A binder at this site has to cover a small nonpolar patch surrounded by carboxylates, which are costly to strip of water. The target is the nucleoid-associated protein GX894_07260 from Bacillota, and the site combines acidic helices, exposed methionine and leucine side chains, and a glycine-rich loop. The binder is a nanobody. All structures and binding outcomes here are computed predictions, and none comes from an experiment.

Target sequence: MQKALQQLGKMQARMEKVQEELAEKTVTATAGGGAVTVEISGTLEVKKVTLDPETLEDREMLEDLLQAAFNEAIRKAQELSAQEMAKVAGDLKIPGLPGGLF

Starting nanobody: QVQLVESGGGLVQAGGSLRLSCAASGSIERFKSMGWYRQAPGKQRELVAAIFHKGKTYYADSVKGRFTLSRDNAKNTVYLQMNSLKPEDTAVYYCNVPPRRPYWGQGTQVTVSS

Here is the predicted structure of the unmutated complex.
Amino acid sequence: MQKALQQLGKMQARMEKVQEELAEKTVTATAGGGAVTVEISGTLEVKKVTLDPETLEDREMLEDLLQAAFNEAIRKAQELSAQEMAKVAGDLKIPGLPGGLF
Amino acid sequence: QVQLVESGGGLVQAGGSLRLSCAASGSIERFKSMGWYRQAPGKQRELVAAIFHKGKTYYADSVKGRFTLSRDNAKNTVYLQMNSLKPEDTAVYYCNVPPRRPYWGQGTQVTVSS
Repeated sequence: MQKALQQLGKMQARMEKVQEELAEKTVTATAGGGAVTVEISGTLEVKKVTLDPETLEDREMLEDLLQAAFNEAIRKAQELSAQEMAKVAGDLKIPGLPGGLF
Repeated sequence: QVQLVESGGGLVQAGGSLRLSCAASGSIERFKSMGWYRQAPGKQRELVAAIFHKGKTYYADSVKGRFTLSRDNAKNTVYLQMNSLKPEDTAVYYCNVPPRRPYWGQGTQVTVSS
């Protein structure tokens, strides 16, 4: 009981640290070679959107570029989060629990 | 009504090349941009390349450096040169001009085998 509670506390502290680190880490996705740029955190907070002014002349194309940029940004952020979570699972050695928690 | 006819697709080995053509049946000179899109089975249609009125081109990161878009306004035709093709480029390819949604053509199938 007491050792299990200590391990849960360490796991919670590690997870909280990862979440803090992910909130500070960002990835950048572009669509159209920089026509639209999206910066997004590992916790999926959009930090910045930048547009090439030429894209403003065609709203329908800009909408497609935005969709592509946001989808790519989300994919990259999810990949970053998965990579950071895999590091936490590999660093935590819980007796009787191969490969980390659960 | 403007009709768009895609052509140039086919089966190609990985590492090969294809050139797609998009011919419009009406005037395309009034459109401010043109683009190529692709859709693989079970996936959303995605923008692959675009060219704006002033000639600036944009490419998806997955195809940058391998695909080249050009436009011939006199022939009302847009081309997509696809080099160094990969199996993940397999899709139906569509071209589009604004207003795009009523003007999706039939597309042209590109299949890249390993």

Residues are numbered sequentially along each chain, without an antibody numbering scheme. Every substitution is in the binder.

The first design changes Phe52 to Met in CDR2 and is predicted to stabilize the complex. Phe52 lies against target Glu54, Thr55, Glu57, Met61 and Leu65, whereas methionine keeps only Glu54 and Met61. Binder Lys54 loses its packing on target Glu54, but binder Tyr58 now reaches target Asp52 and Thr55, so the slimmer side chain may let the tyrosine settle. This becomes the running best.

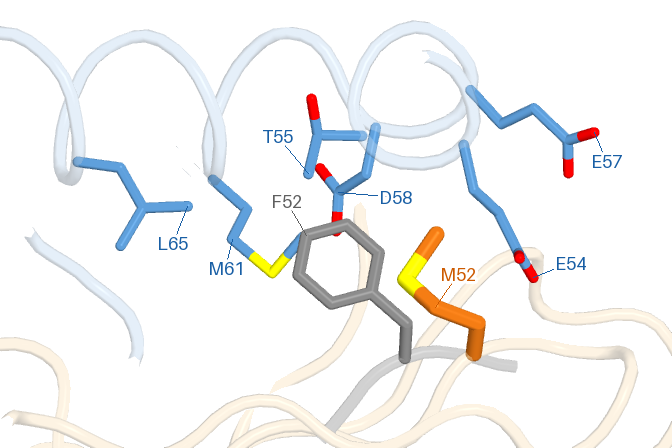
Phe52 to Met near target Glu54, Met61 and Leu65, with the old side chain gray, the new one orange and target residues blue. In every panel, a dashed line is a polar contact in that particular model; some don't hold up in repeat predictions, and the text doesn't count them.

Arg101 to Glu, in CDR3, is predicted to be harmless but brings no gain, so the running best stands. Salt bridges to target Glu63 and Asp64 and a backbone hydrogen bond to Glu60 disappear. Binder Arg100 picks up a salt bridge to target Glu60, which may compensate.

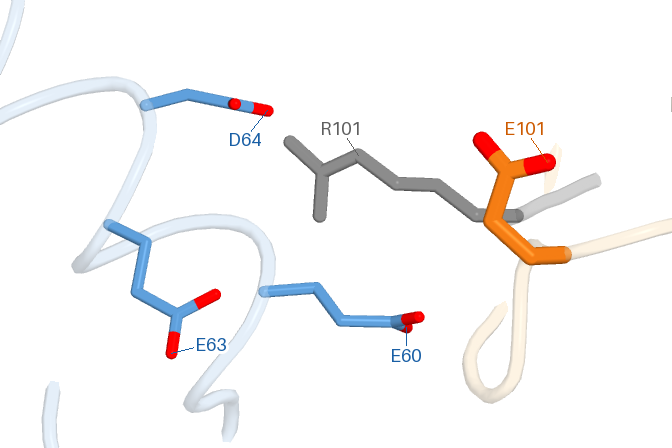
Arg101 to Glu beside target Glu60, Glu63 and Asp64.

Together, Arg30 to Asn in CDR1 and Lys56 to Thr in CDR2 are predicted to be helpful. Binder position 30 has no lasting contact either way, while position 56 exchanges a salt bridge with target Asp52 for a hydrogen bond to Glu54. A short polar side chain may be easier to hold in place than lysine, though neither substitution is tested alone. Both are carried forward.

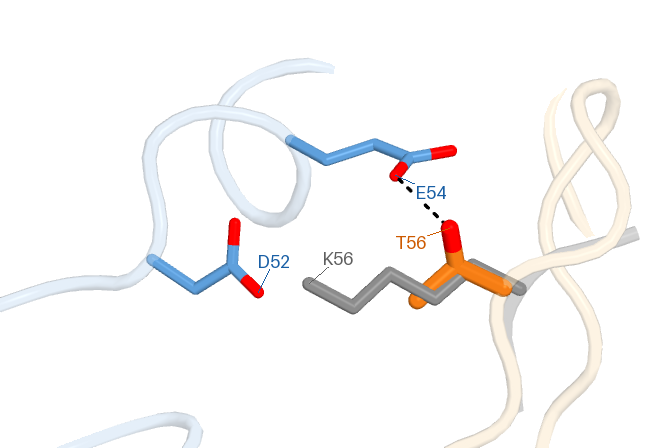
Lys56 to Thr with target Asp52 and Glu54.

Pro102 to Arg, in CDR3, is predicted to destabilize the complex and is dropped. Neither residue engages the target steadily. Elsewhere, binder Gln44 loses a hydrogen bond to target Gln67 while packing on target Met61 increases, and these shifts do not clearly explain the result.

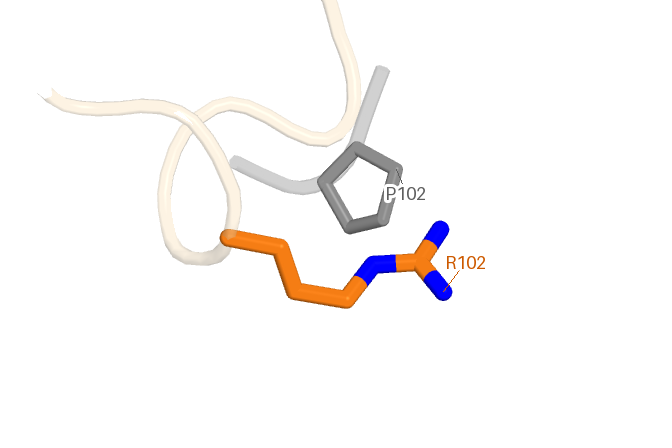
Pro102 to Arg, with no target residue near enough to draw.

The next design pairs Ser33 to Gly in CDR1 with Lys54 to Gly in CDR2, and is predicted to be very harmful. In the running best, Ser33 hydrogen-bonds to target Asp58 and Lys54 only grazes target Glu54. The variant cannot be placed reliably, perhaps because it lacks the hydroxyl or because glycine loosens the loops.

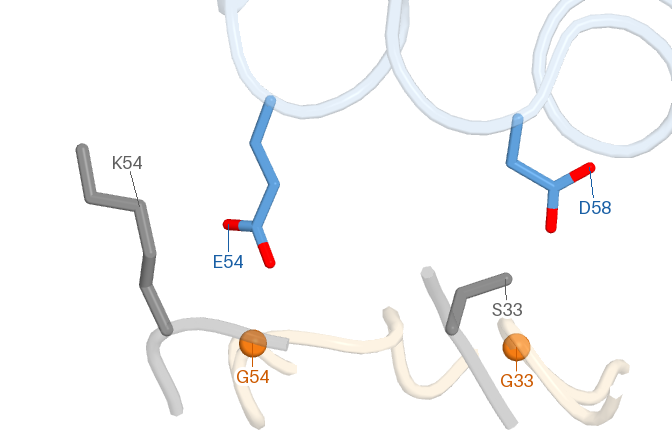
Ser33 to Gly and Lys54 to Gly near target Glu54 and Asp58.

Ala50 to Val with Lys54 to Arg, both in CDR2, is predicted to be harmful. Valine rests more fully on target Met61, and arginine forms a salt bridge with target Glu57. However, binder Leu47 leaves Met61 and binder Gln44 loses its bond to target Gln67, suggesting that local gains come at the framework's expense.

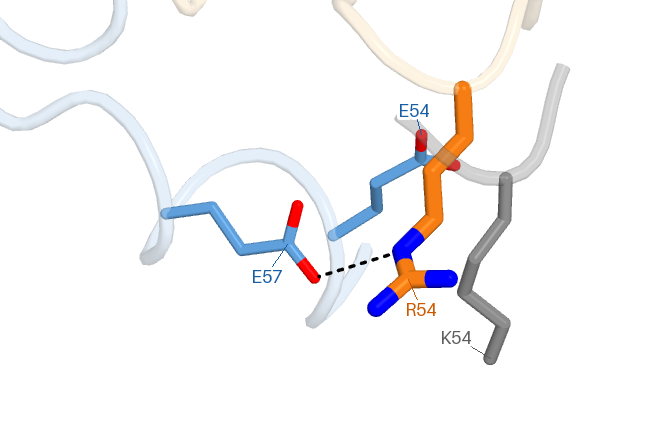
Lys54 to Arg with target Glu54 and Glu57.

Changing Pro99 to Leu in CDR3 is predicted to destabilize the complex greatly. The proline only brushes target Glu60, yet no dependable binding geometry emerges with leucine. Its ring may matter for the shape of the loop.

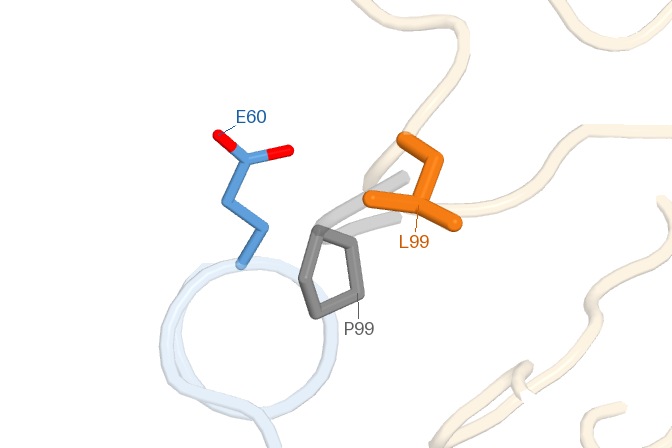
Pro99 to Leu beside target Glu60.

In CDR2, Ala50 to Pro is predicted to be very harmful. Alanine makes marginal contact with target Met61, and the proline variant has no trustworthy placement. Proline removes a backbone amide hydrogen and could distort the strand leading into the loop.

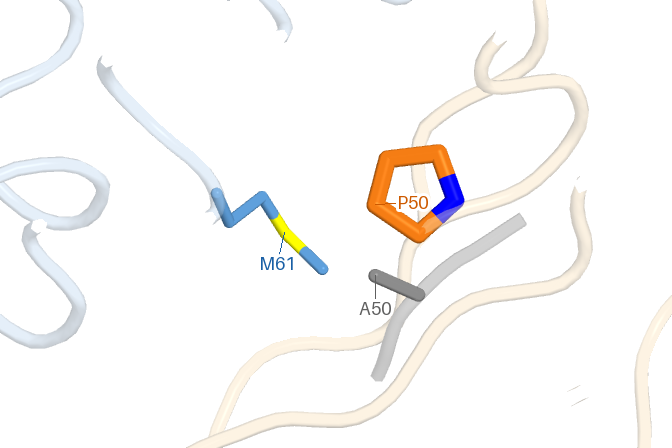
Ala50 to Pro next to target Met61.

Ser33 to Met, alone in CDR1, is predicted to destabilize the complex severely, leaving its arrangement uncertain. Methionine cannot reproduce serine's hydrogen bond to target Asp58, and it probably crowds that carboxylate with nonpolar bulk.

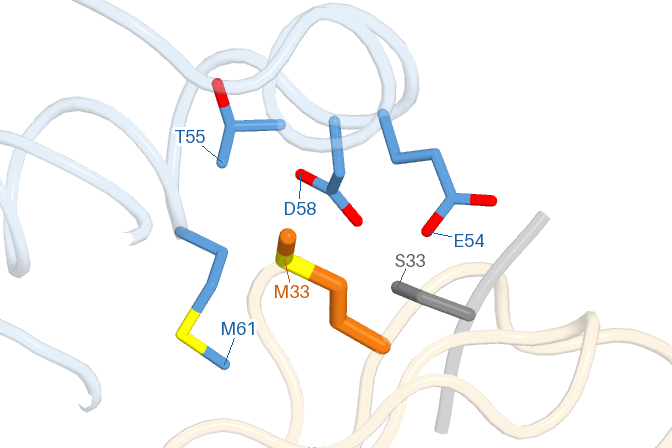
Ser33 to Met among target Glu54, Thr55, Asp58 and Met61.

A CDR2 design combining His53 to Arg, Lys54 to Ile and Tyr59 to Phe is predicted to be very harmful. Beforehand, His53 has no stable contact, Lys54 skims target Glu54, and Tyr59 bonds backbone to backbone with target Gly33. Phenylalanine could in principle keep that bond, and without a credible structure the cause remains open.

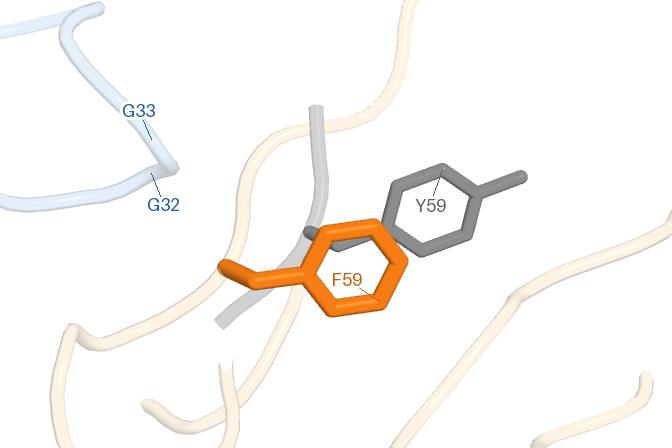
Tyr59 to Phe by target Gly32 and Gly33.

Pro98 to His, Arg101 to Glu and Pro102 to Arg, all in CDR3, are together predicted to stabilize the complex greatly. Where Pro98 simply rests on target Asp58, histidine hydrogen-bonds to it and also touches target Glu60. Arg102 forms salt bridges with target Glu60 and Asp64, while binder position 101 has no steady contact before or after. Since Pro102 to Arg alone is predicted to be harmful, its neighbors may be needed to turn it toward the acidic helix. All three substitutions enter the running best.

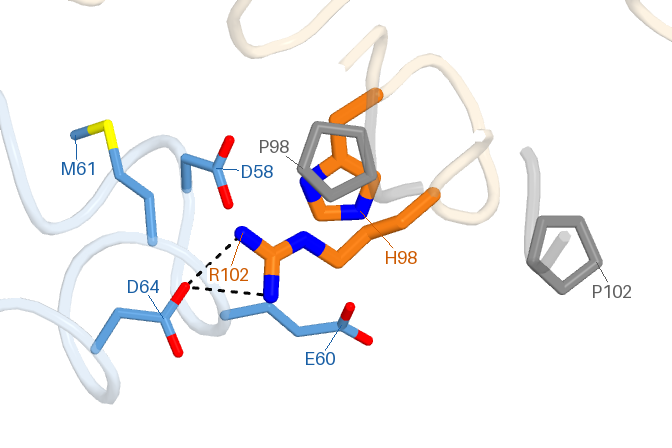
Pro98 to His and Pro102 to Arg with target Asp58, Glu60 and Asp64.

Ser33 to Thr, Tyr58 to Leu and Arg102 to Thr, one in each CDR, are predicted to be very harmful as a set. Binder Tyr58 spans target Gly32, Ala35, Asp52, Thr55 and Met61 and hydrogen-bonds to Asp52. Leucine lacks its reach and hydroxyl, Thr102 cannot form salt bridges, and Thr33 may disturb the bond to target Asp58. No convincing complex is found, so the blame cannot be divided.

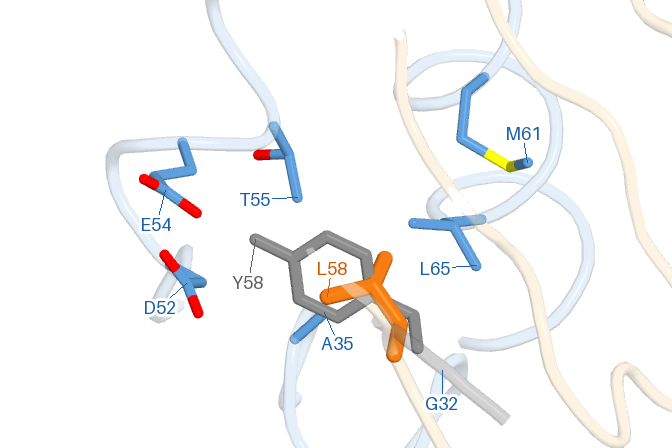
Tyr58 to Leu amid target Gly32, Ala35, Asp52, Thr55 and Met61.

Met52 to Gln in CDR2 with His98 to Val in CDR3 is predicted to destabilize the complex sharply. Glutamine bonds to the backbone of target Glu54 but gives up packing on target Met61. Valine loses the hydrogen bond to target Asp58, and binder Arg102 trades target Asp64 for Asp58. Either the lost nonpolar cover or the rearranged CDR3 contacts could be responsible.

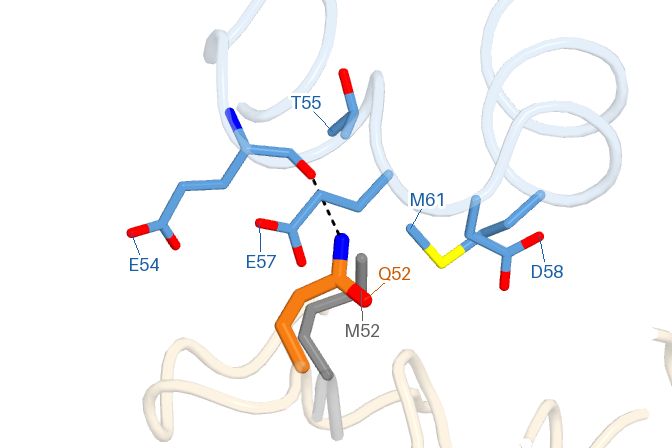
Met52 to Gln near target Glu54, Asp58 and Met61.

The design with Lys32 to His in CDR1, Thr56 to Tyr in CDR2 and His98 to Phe in CDR3 is predicted to be very harmful. Lys32 normally leans on target Asp58, while Thr56 and His98 hydrogen-bond to target Glu54 and Asp58 respectively. The new rings may fit these polar contacts poorly, but the variant's position is too uncertain to tell.

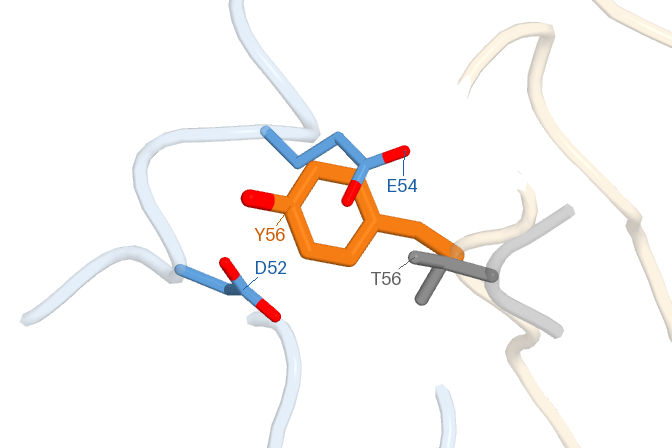
Thr56 to Tyr, laid onto the earlier design's pose, with target Asp52 and Glu54.

Lys54 to His and Tyr58 to Lys in CDR2, with His98 to Arg in CDR3, are predicted to destabilize the complex greatly. His54 hydrogen-bonds to target Glu57, Lys58 forms salt bridges with target Asp52 and Glu54, and Arg98 does so with target Asp58 and Glu60. Yet most of the tyrosine's packing vanishes, and Arg98 approaches the like charge of target Arg59. These costs plausibly outweigh the new ion pairs.

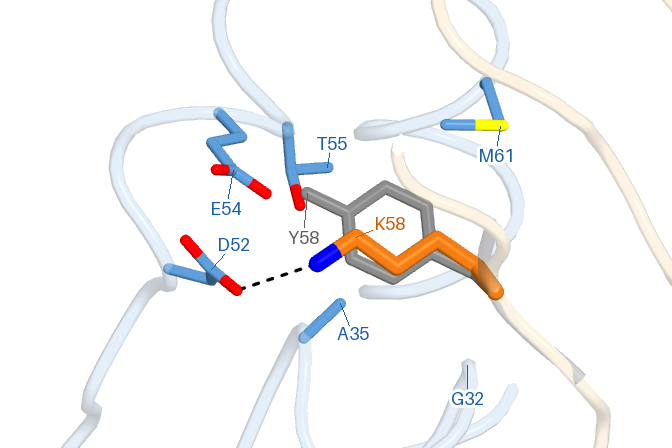
Tyr58 to Lys with target Ala35, Asp52, Glu54 and Met61.

Thr56 to Ile in CDR2 with Arg102 to His in CDR3 is predicted to be very harmful, and no reliable placement results. Isoleucine lacks the hydroxyl that suits target Glu54, and a mostly neutral histidine is unlikely to replace the salt bridges to target Glu60 and Asp64. Either loss could account for the outcome.

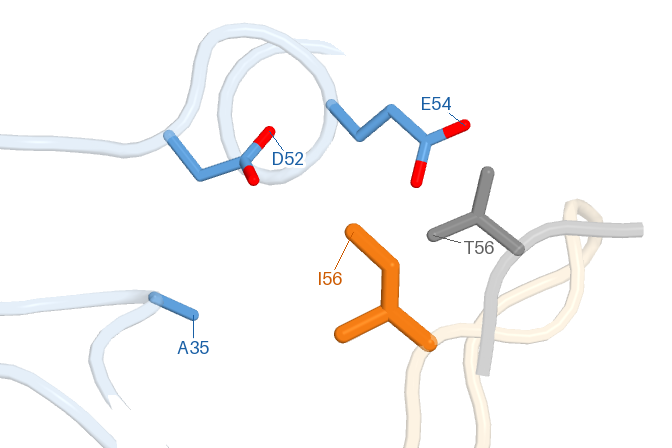
Thr56 to Ile near target Ala35, Asp52 and Glu54.

The best design overall carries Arg30 to Asn, Phe52 to Met, Lys56 to Thr, Pro98 to His, Arg101 to Glu and Pro102 to Arg. It is predicted to form a far more stable complex than the starting nanobody, with moderate confidence in the modelled interface.

Final nanobody: QVQLVESGGGLVQAGGSLRLSCAASGSIENFKSMGWYRQAPGKQRELVAAIMHKGTTYYADSVKGRFTLSRDNAKNTVYLQMNSLKPEDTAVYYCNVHPRERYWGQGTQVTVSS

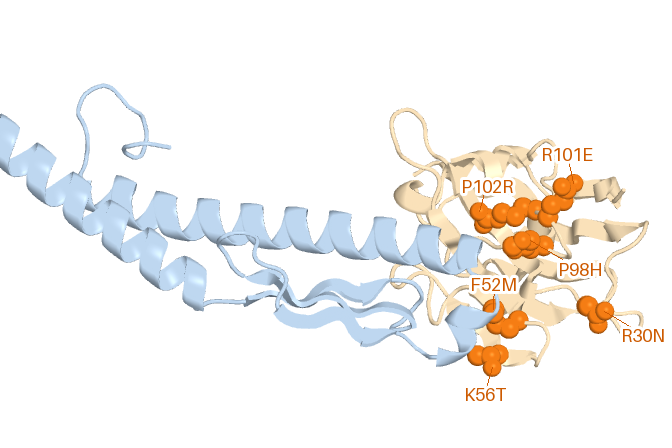
The final complex, with the target pale blue, the binder pale orange and side chains that differ from the start as orange spheres.

The predictions favor a binder that covers target Met61 with nonpolar surface and meets the surrounding acids with well-placed hydrogen bonds. The cover comes from binder Leu47, a flexible Met52 and the broad ring of Tyr58. Around it, small hydroxyl side chains at binder positions 33 and 56 meet target Asp58 and Glu54, framework Tyr37 bonds to target Asp64, and the backbone of binder Tyr59 pairs with the target's glycine loop. In CDR3, His98 and Arg102 engage target Asp58, Glu60 and Asp64, and are best kept as a set with Glu101.

The predictions disfavor bulk at binder position 33, proline at 50 and leucine in place of Pro99. Designs that put large or nonpolar side chains at 56 or replace Tyr58 also fare badly, though that evidence comes from combined substitutions. Acidic as this target is, extra salt bridges are not predicted to pay in the designs where existing packing is lost.